One tyrosine stood out at this site: a broad aromatic side chain on a helix, reached by several binder residues at once. It belonged to the Sel1 repeat protein from Candidatus Methanomethylophilus sp. 1R26, and the binder was a nanobody. Structures and outcomes alike were computed, not measured: a model generated each interface, and the effect on binding was predicted by scoring it.

Target sequence: MYNLAVMYHEGEGVPKDPQKAAEWYGKASDAGHPEAQYNLGLMLLYGNEIPADPQKALSLFEKAAKAGVQDAKDAMKLARERLSDPEQ

Starting nanobody, numbered sequentially along the chain: QVQLQESGGGLVQPGGSLRLSCAASGSIGSIYLMGWYRQDPGKGRELVALIFSNGNLRYAGSVKGRFTISRDNAKNTVYLEMSSLKPEDTAVYYCNAVAFSPSRYLRNFWGQGTQVTVSS

Computed backbone of the complex, before any changes:
């Protein structure tokens, strides 16, 4: 699940497909994969490839940080700032 | 080691212009986005502008129409053209890059910051 999501996201061996990447990250995230939670969180934070959902992004970052993904701690700060200033 | 090196900050009069540059060095990987945040003392970092790998742009409402972000892919360099500068644009400006790491999750990289001061 996670490796397939990254292949679609980077375009490794397949054309880039961010929508499929988000679907597979979602499946891996629901199964508790911390890096999938983090990557899906970033996609939801930025809202470039899929619709933004900063509140869901914050929840995913919290799970990933608890599971040891160090970059998720800084990502939580960005998500909180986006939520307190929605005009970003 | 990945390093982001900002340049172009300084002191400028209101209504003036500055151009910030940020070059990424080292093995940064496949870049997902580059951009700029700014921070006043005692406040959180505010988004200024982002440029995504697909070419999409994002601007904060407060800088839209005055700032332009661009990228030179051959040099892994992002630029911020700032015009019609106002005193409220005074801040430390931080370069940001997000890229796929060898462990295949997205990593945030930050520069050291460059001071922009808009004052008479």
């Amino acid at each position: 699940m996670y490796n397939l999501a990254v292949m679609y996201h980077e375009g490794e061996g397949v054309p880039k497909d961010p929508q499929k990447a988000a679907e597979w990250y979602g499946k891996a995230s629901d199964a508790g994969h911390p890096e999938a939670q983090y990557n899906l969180g970033l996609m939801l934070l930025y809202g470039n490839e899929i619709p933004a959902d900063p509140q869901k992004a914050l929840s995913l970052f919290e799970k990933a940080a608890k599971a040891g993904v160090q970059d998720a701690k800084d990502a939580m700060k960005l998500a909180r700032e986006r939520l307190s200033d929605p005009e970003q | 080691q990945v390093q982001l090196q900002e340049s172009g900050g300084g002191l400028v009069q209101p209504g003036g212009s500055l151009r910030l540059s940020c070059a990424a060095s080292g093995s940064i990987g496949s870049i997902y986005l580059m951009g700029w945040y700014r921070q006043d003392p005692g406040k959180g970092r505010e988004l200024v502008a982002l440029i995504f790998s697909n070419g999409n742009l994002r601007y904060a409402g407060s800088v839209k129409g005055r700032f332009t972000i661009s990228r030179d892919n051959a040099k892994n360099t992002v630029y911020l053209e700032m015009s019609s500068l106002k005193p409220e644009d005074t801040a430390v400006y931080y370069c940001n890059a997000v890229a796929f790491s060898p462990s295949r999750y997205l990593r945030n990289f930050w520069g050291q910051g460059t001071q922009v001061t808009v004052s008479s």

The tyrosine is the target's Y46. In the starting design, the binder's Y32, L33, L50 and F52 packed against it, while R58 hydrogen-bonded to its backbone. CDR3 lay across a second patch, formed by the target's Y2, E35, Y38, N39 and D71. Each variant below was built on the running best, which at first was the starting design.

## Variant 1: F52V+R107W

F52, in CDR2, packed on the target's Y46 and N48. R107, in CDR3, packed on the target's D71 and formed a salt bridge with it. The first change shortened an aromatic side chain; the second swapped a positive charge for a large neutral ring.

The variant scored far below the running best, which stayed as it was. The model placed neither new side chain with confidence. Losing the charge partner for D71 may have hurt, but the pair cannot show how much each change contributed.

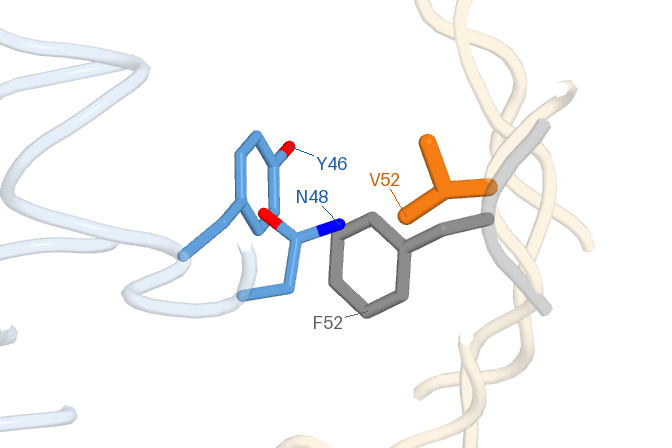
Close-up of F52V, with the old side chain in gray, the new one in orange and the target's Y46 and N48 in blue. The close-ups each come from a single predicted structure, whose polar contacts are dashed; the text follows the consensus of the predictions, so the two can differ.

## Variant 2: N56A+Y105V

N56, in CDR2, hydrogen-bonded to the target's N48. Y105, in CDR3, packed on the target's E35, Y38 and D71. Both changes made the side chain smaller and removed its polar group.

This one scored below the running best and was not carried forward. A56 made only slight contact with N48, and V105 kept E35 and Y38 but lost D71. The binder's N108 gained a backbone hydrogen bond to D71. The smaller, less polar side chains probably gave up useful contact, though the two effects cannot be separated.

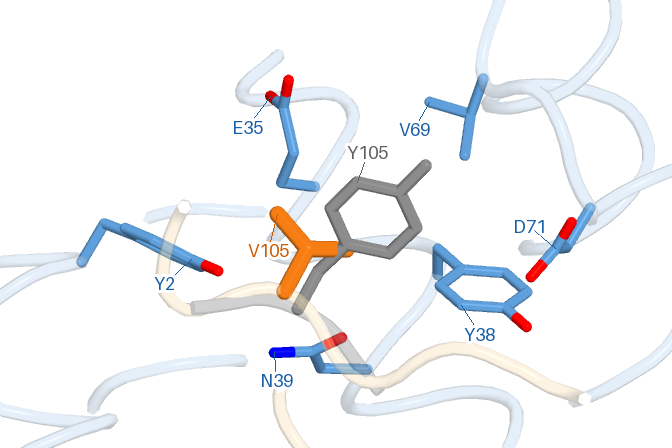
Close-up of Y105V beside the target's E35, Y38 and D71.

## Variant 3: F52L

Here F52 was changed alone. It still packed on the target's Y46 and N48, and leucine offered a greasy side chain without the ring.

The score fell below the running best, so F52 stayed. L52 touched the same two residues. Around it, S53 gained a hydrogen bond to N48, while N56 lost its own and Y105 no longer packed on Y38. The likely reason is that leucine, lacking an aromatic ring, was a poorer partner for Y46.

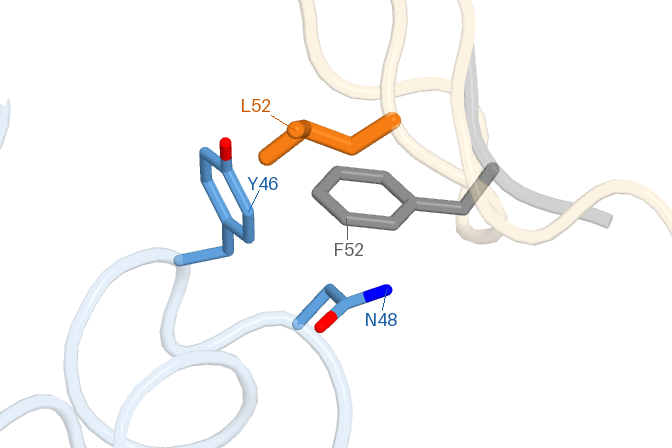
Close-up of F52L beside the target's Y46 and N48.

## Variant 4: F52T+N54D

F52 again started from its packing on the target's Y46 and N48. N54, also in CDR2, made only slight contact with N48. Threonine was smaller and more polar than phenylalanine, and aspartate brought a negative charge.

Once more the result was below the running best, which was kept. Neither T52 nor D54 had a reliable modelled position. Loss of the ring at 52 is a plausible cause, but the change at 54 came with it and could share the blame.

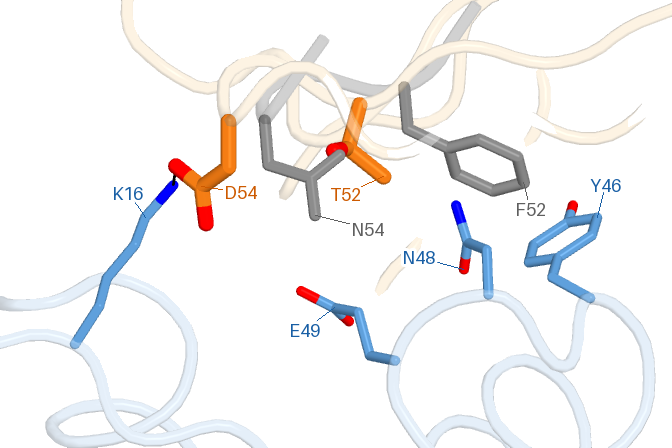
Close-up of F52T+N54D near the target's Y46, N48 and E49.

## Variant 5: S53G+R104G

S53, in CDR2, lay at the edge of contact with the target's K16. R104, in CDR3, hydrogen-bonded through its backbone to the target's Y2, packed on V6 and formed a salt bridge with E12. Both became glycine, which has no side chain.

The variant scored above the running best and replaced it, so both changes were carried forward. G53 had no steady contact. G104 made a backbone hydrogen bond to N39 instead, the backbones of S103 and Y105 now bonded to Y2, and Y105 gained a hydrogen bond to D71. R107 lost its salt bridge with D71. Removing the bulk at 104 may have let the loop sit closer, but the gain belongs to the pair.

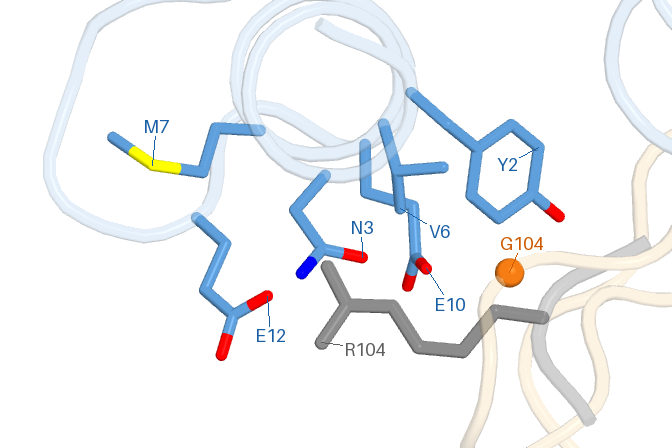
Close-up of R104G near the target's Y2, V6 and E12.

## Variant 6: Y105K

In the new running best, Y105 hydrogen-bonded to the target's Y2 through its backbone and to D71 through its side chain. It also packed on E35, Y38, V69 and D71. Lysine traded the ring for a long, positively charged chain.

It scored level with the running best, and Y105 was retained. K105 kept the bond to Y2 and the packing on E35 and Y38, and formed a salt bridge with D71. Backbone hydrogen bonds from L106 to Y38 and from N108 to D71 were lost. The new charge pairing probably offset the missing ring.

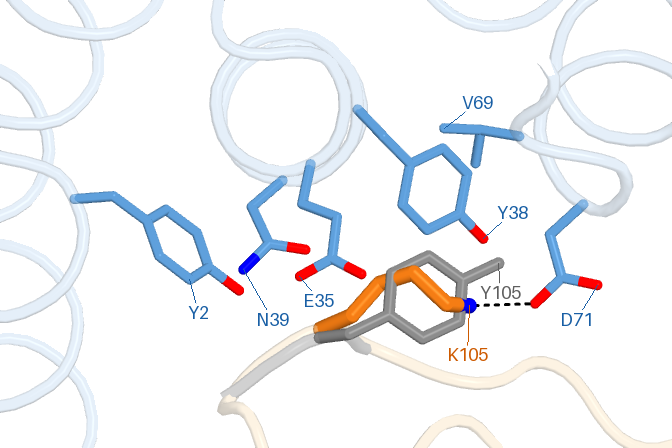
Close-up of Y105K beside the target's E35, Y38 and D71.

## Variant 7: G104I

G104 touched the target through its backbone alone, with a hydrogen bond to N39. Isoleucine added a bulky greasy side chain.

The score dropped far below the running best, and glycine stayed. The backbone at 104 now bonded to Y2 rather than N39. R107 regained its salt bridge with D71, but S103 lost its bond to Y2 and Y105 its hydrogen bond to D71. The added bulk probably pushed the loop out of its better arrangement.

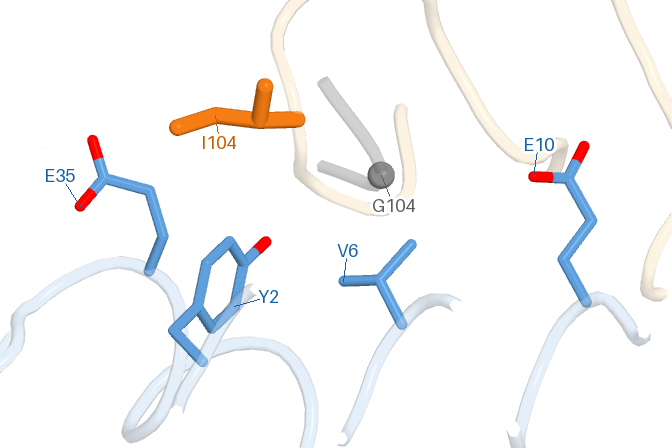
Close-up of G104I near the target's Y2, V6 and E10.

## Variant 8: G104Y

The same glycine, with the same backbone bond to N39, was next changed to tyrosine, which is larger still and aromatic.

This too scored far below the running best and was dropped. Y104 packed on the target's Y2 and V6, and its backbone bonded to Y2. R107 recovered its salt bridge with D71, while Y105 lost its hydrogen bond to D71 and its packing on V69. Size again looks like the problem, since the extra contacts did not make up for the shifted loop.

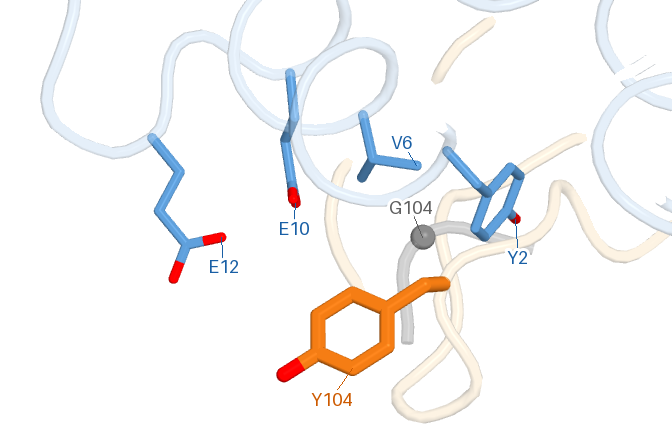
Close-up of G104Y beside the target's Y2 and V6.

## Variant 9: L50F

L50, in CDR2, packed on the target's Y46. Phenylalanine put a larger, aromatic side chain in its place.

The outcome was level with the running best, so L50 remained. F50 made only slight contact with Y46. Y37 now hydrogen-bonded to Y46, L47 packed on it, and R45 formed a salt bridge with the target's D74, while Y32 lost its packing on Y46. Neighbors probably made up for what position 50 gave away.

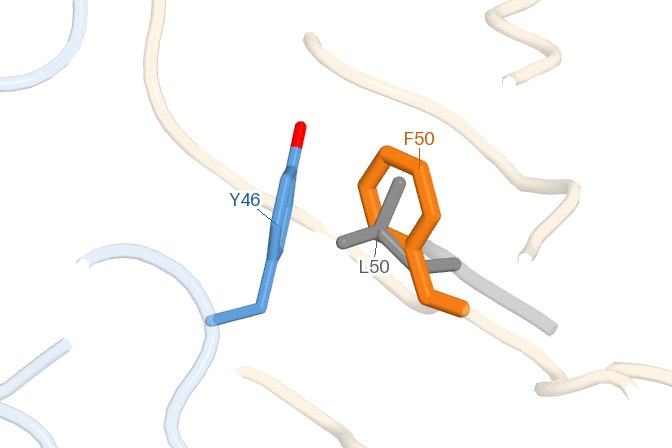
Close-up of L50F beside the target's Y46.

## Variant 10: S103R+G104R

S103 and G104 both worked through their backbones, bonding to the target's Y2 and N39 respectively. Two arginines brought length and positive charge to a region holding the target's acidic E10, E12 and E35.

The variant scored far below the running best, which was unchanged. R103 hardly met E35. R104 formed a salt bridge with E12, and R107 one with D71, but Y105 lost its contacts with V69 and D71. Two bulky side chains probably disturbed the loop more than the new charge pairs helped, with no way to divide the cost between them.

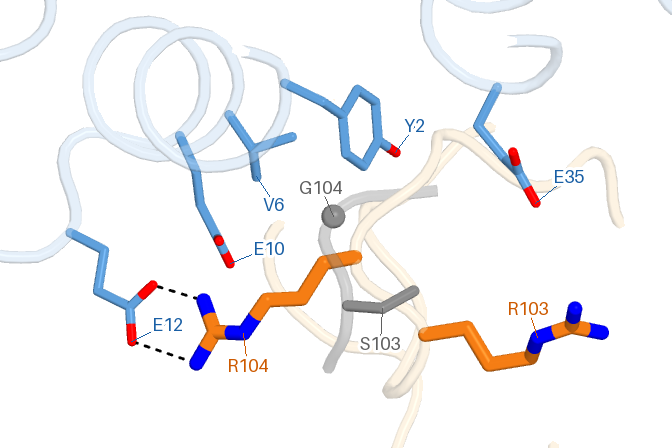
Close-up of S103R+G104R near the target's Y2, E12 and E35.

## Variant 11: N96Y

N96, at the start of CDR3, made only slight contact with the target's Y46. Tyrosine offered a large aromatic ring that could still hydrogen-bond.

It scored above the running best and took its place, so Y96 was carried forward. Y96 hydrogen-bonded to Y46 and packed on Y46 and L78. L47 now packed on Q88, and R58 hydrogen-bonded to that residue's backbone. Y32 lost its packing on Y46, and the binder's E46 came near the like-charged D85. An aromatic partner for Y46 is the likeliest source of the gain.

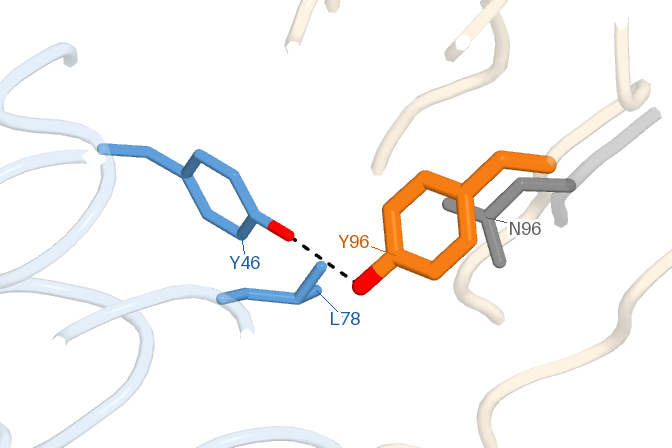
Close-up of N96Y beside the target's Y46 and L78.

## Variant 12: N54D

N54D was now tried alone. N54 still made only slight contact with the target's N48, and the change added a negative charge at nearly the same size.

The score was far below the running best, and N54 was kept. D54 had no reliable modelled position. The added charge is the obvious suspect, but the contacts do not explain so large a drop.

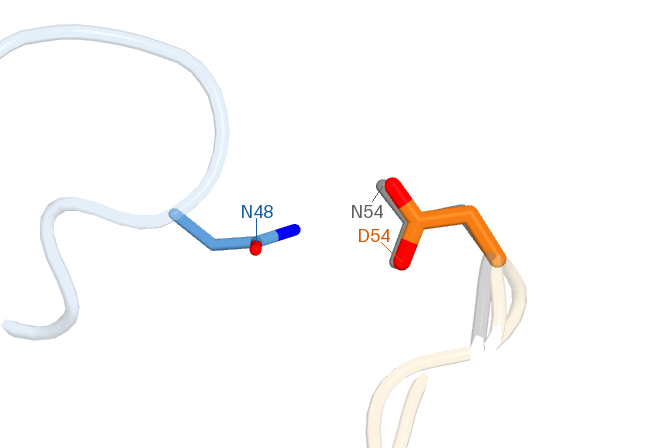
Close-up of N54D near the target's N48, with the variant laid onto the earlier design's pose.

## Variant 13: A99L

A99, in CDR3, had no steady contact with the target. Leucine was larger and greasier.

The variant came out level with the running best, and A99 stayed. L99 made no steady contact either; the only listed difference was the binder's E46 packing on the target's Q88. A side chain that does not meet the target would be expected to matter little here.

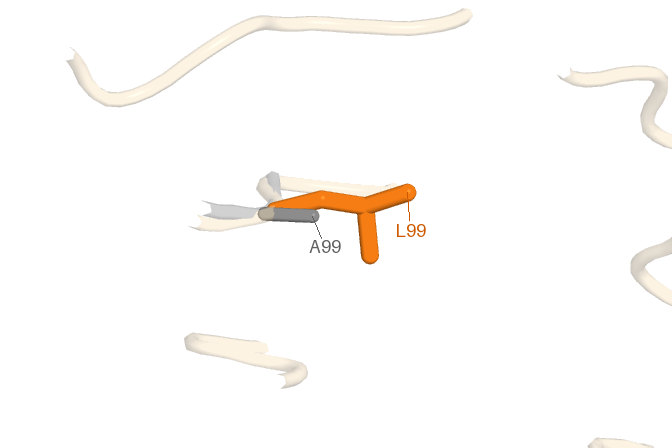
Close-up of A99L, where no target residue is close enough to be drawn.

## Variant 14: L50T

L50 still packed on the target's Y46. Threonine made this side chain smaller and more polar.

Again the score was level with the running best, and L50 was retained. T50 had little contact with Y46. Y37 gained a hydrogen bond to Y46 and L47 packed on it, but Y96 lost its hydrogen bond to Y46 and its packing on L78. As with L50F, neighboring contacts seem to have covered the loss.

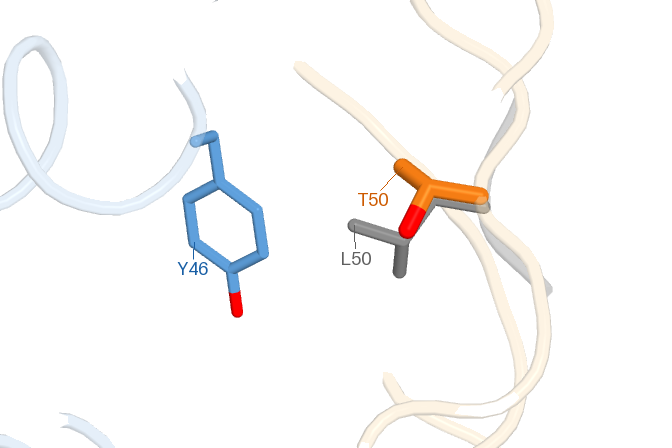
Close-up of L50T beside the target's Y46.

## Variant 15: F100P

F100, in CDR3, packed on the target's H9 and E10. Proline was smaller and not aromatic.

The variant scored above the running best and replaced it, carrying P100 forward. P100 made only slight contact with E10, and Y96 lost its packing on L78. The contacts do not explain the gain; they show only that the ring's packing was not needed.

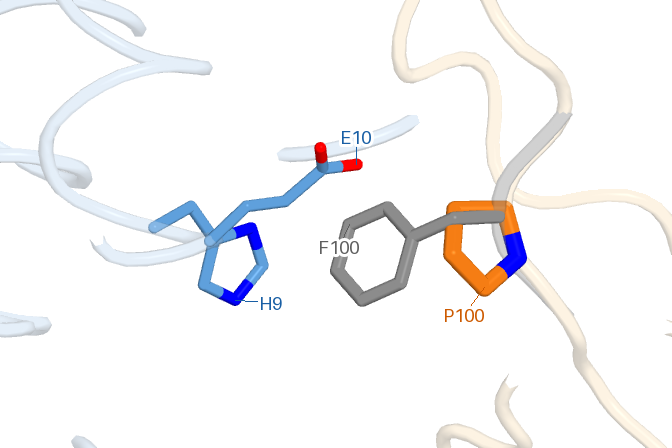
Close-up of F100P near the target's H9 and E10.

## Variant 16: L106P+N108D

L106, in CDR3, hydrogen-bonded through its backbone to the target's Y38 and N39, and packed on N39 and L42. N108 hydrogen-bonded to Y38. The changes introduced a proline and a negative charge.

This variant scored far below the running best, which stood. Neither new residue was placed with confidence. A negative charge near the target's D71 may have been unfavorable, but the proline replaced a well-connected leucine at the same time, so the cause remains open.

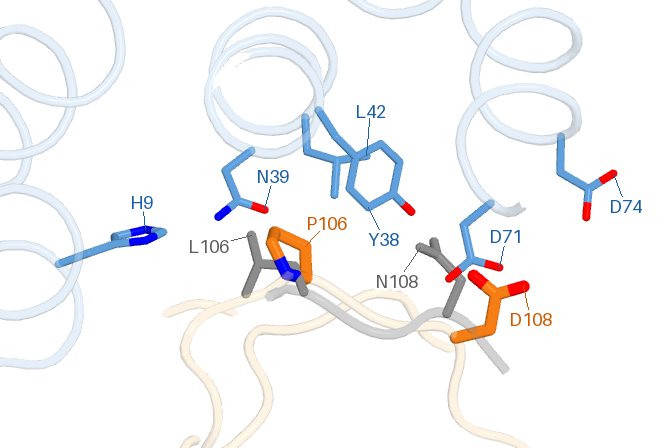
Close-up of L106P+N108D near the target's Y38, N39, L42 and D71.

## The best design overall

The best design carried S53G, N96Y, F100P and R104G, and scored far above the starting design.

Best design: QVQLQESGGGLVQPGGSLRLSCAASGSIGSIYLMGWYRQDPGKGRELVALIFGNGNLRYAGSVKGRFTISRDNAKNTVYLEMSSLKPEDTAVYYCYAVAPSPSGYLRNFWGQGTQVTVSS

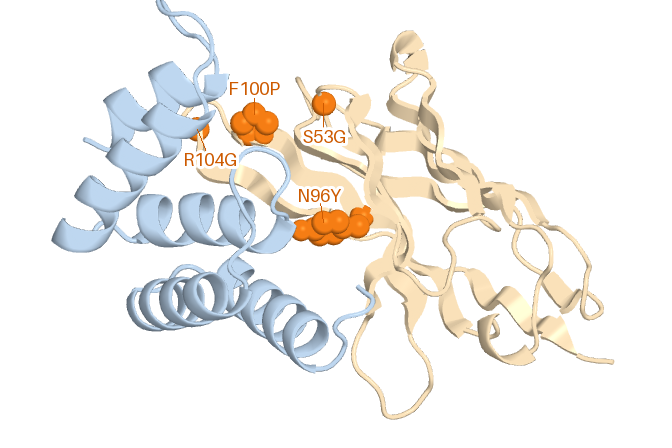
The whole complex, with the target in pale blue, the binder in pale orange and the side chains that differ from the start as orange spheres.

## What this target wants from a binder

The predictions favor aromatic side chains around the target's Y46. F52 outscored leucine when tested alone, and the variants with valine or threonine there also lost, though each carried a second change. Tyrosine at 96 helped on its own. Position 50 was tolerant: leucine, phenylalanine and threonine scored level.

In CDR3, the predictions favor a slim residue at 104. Glycine arrived together with S53G, so its own share of that gain is unknown, but isoleucine and tyrosine each scored far lower, as did arginine alongside S103R. At 105, a side chain that can both pack and engage D71 suited the site, whether tyrosine or lysine. Valine there lost, but together with N56A. L106 and N108 are best left alone until their changes are tested separately.

Proline was favored over phenylalanine at 100, for reasons the contacts leave unclear. The clearest thing to avoid is aspartate at 54. More generally, added contacts were no guarantee: bulky residues at 104 gained some and still scored far below glycine.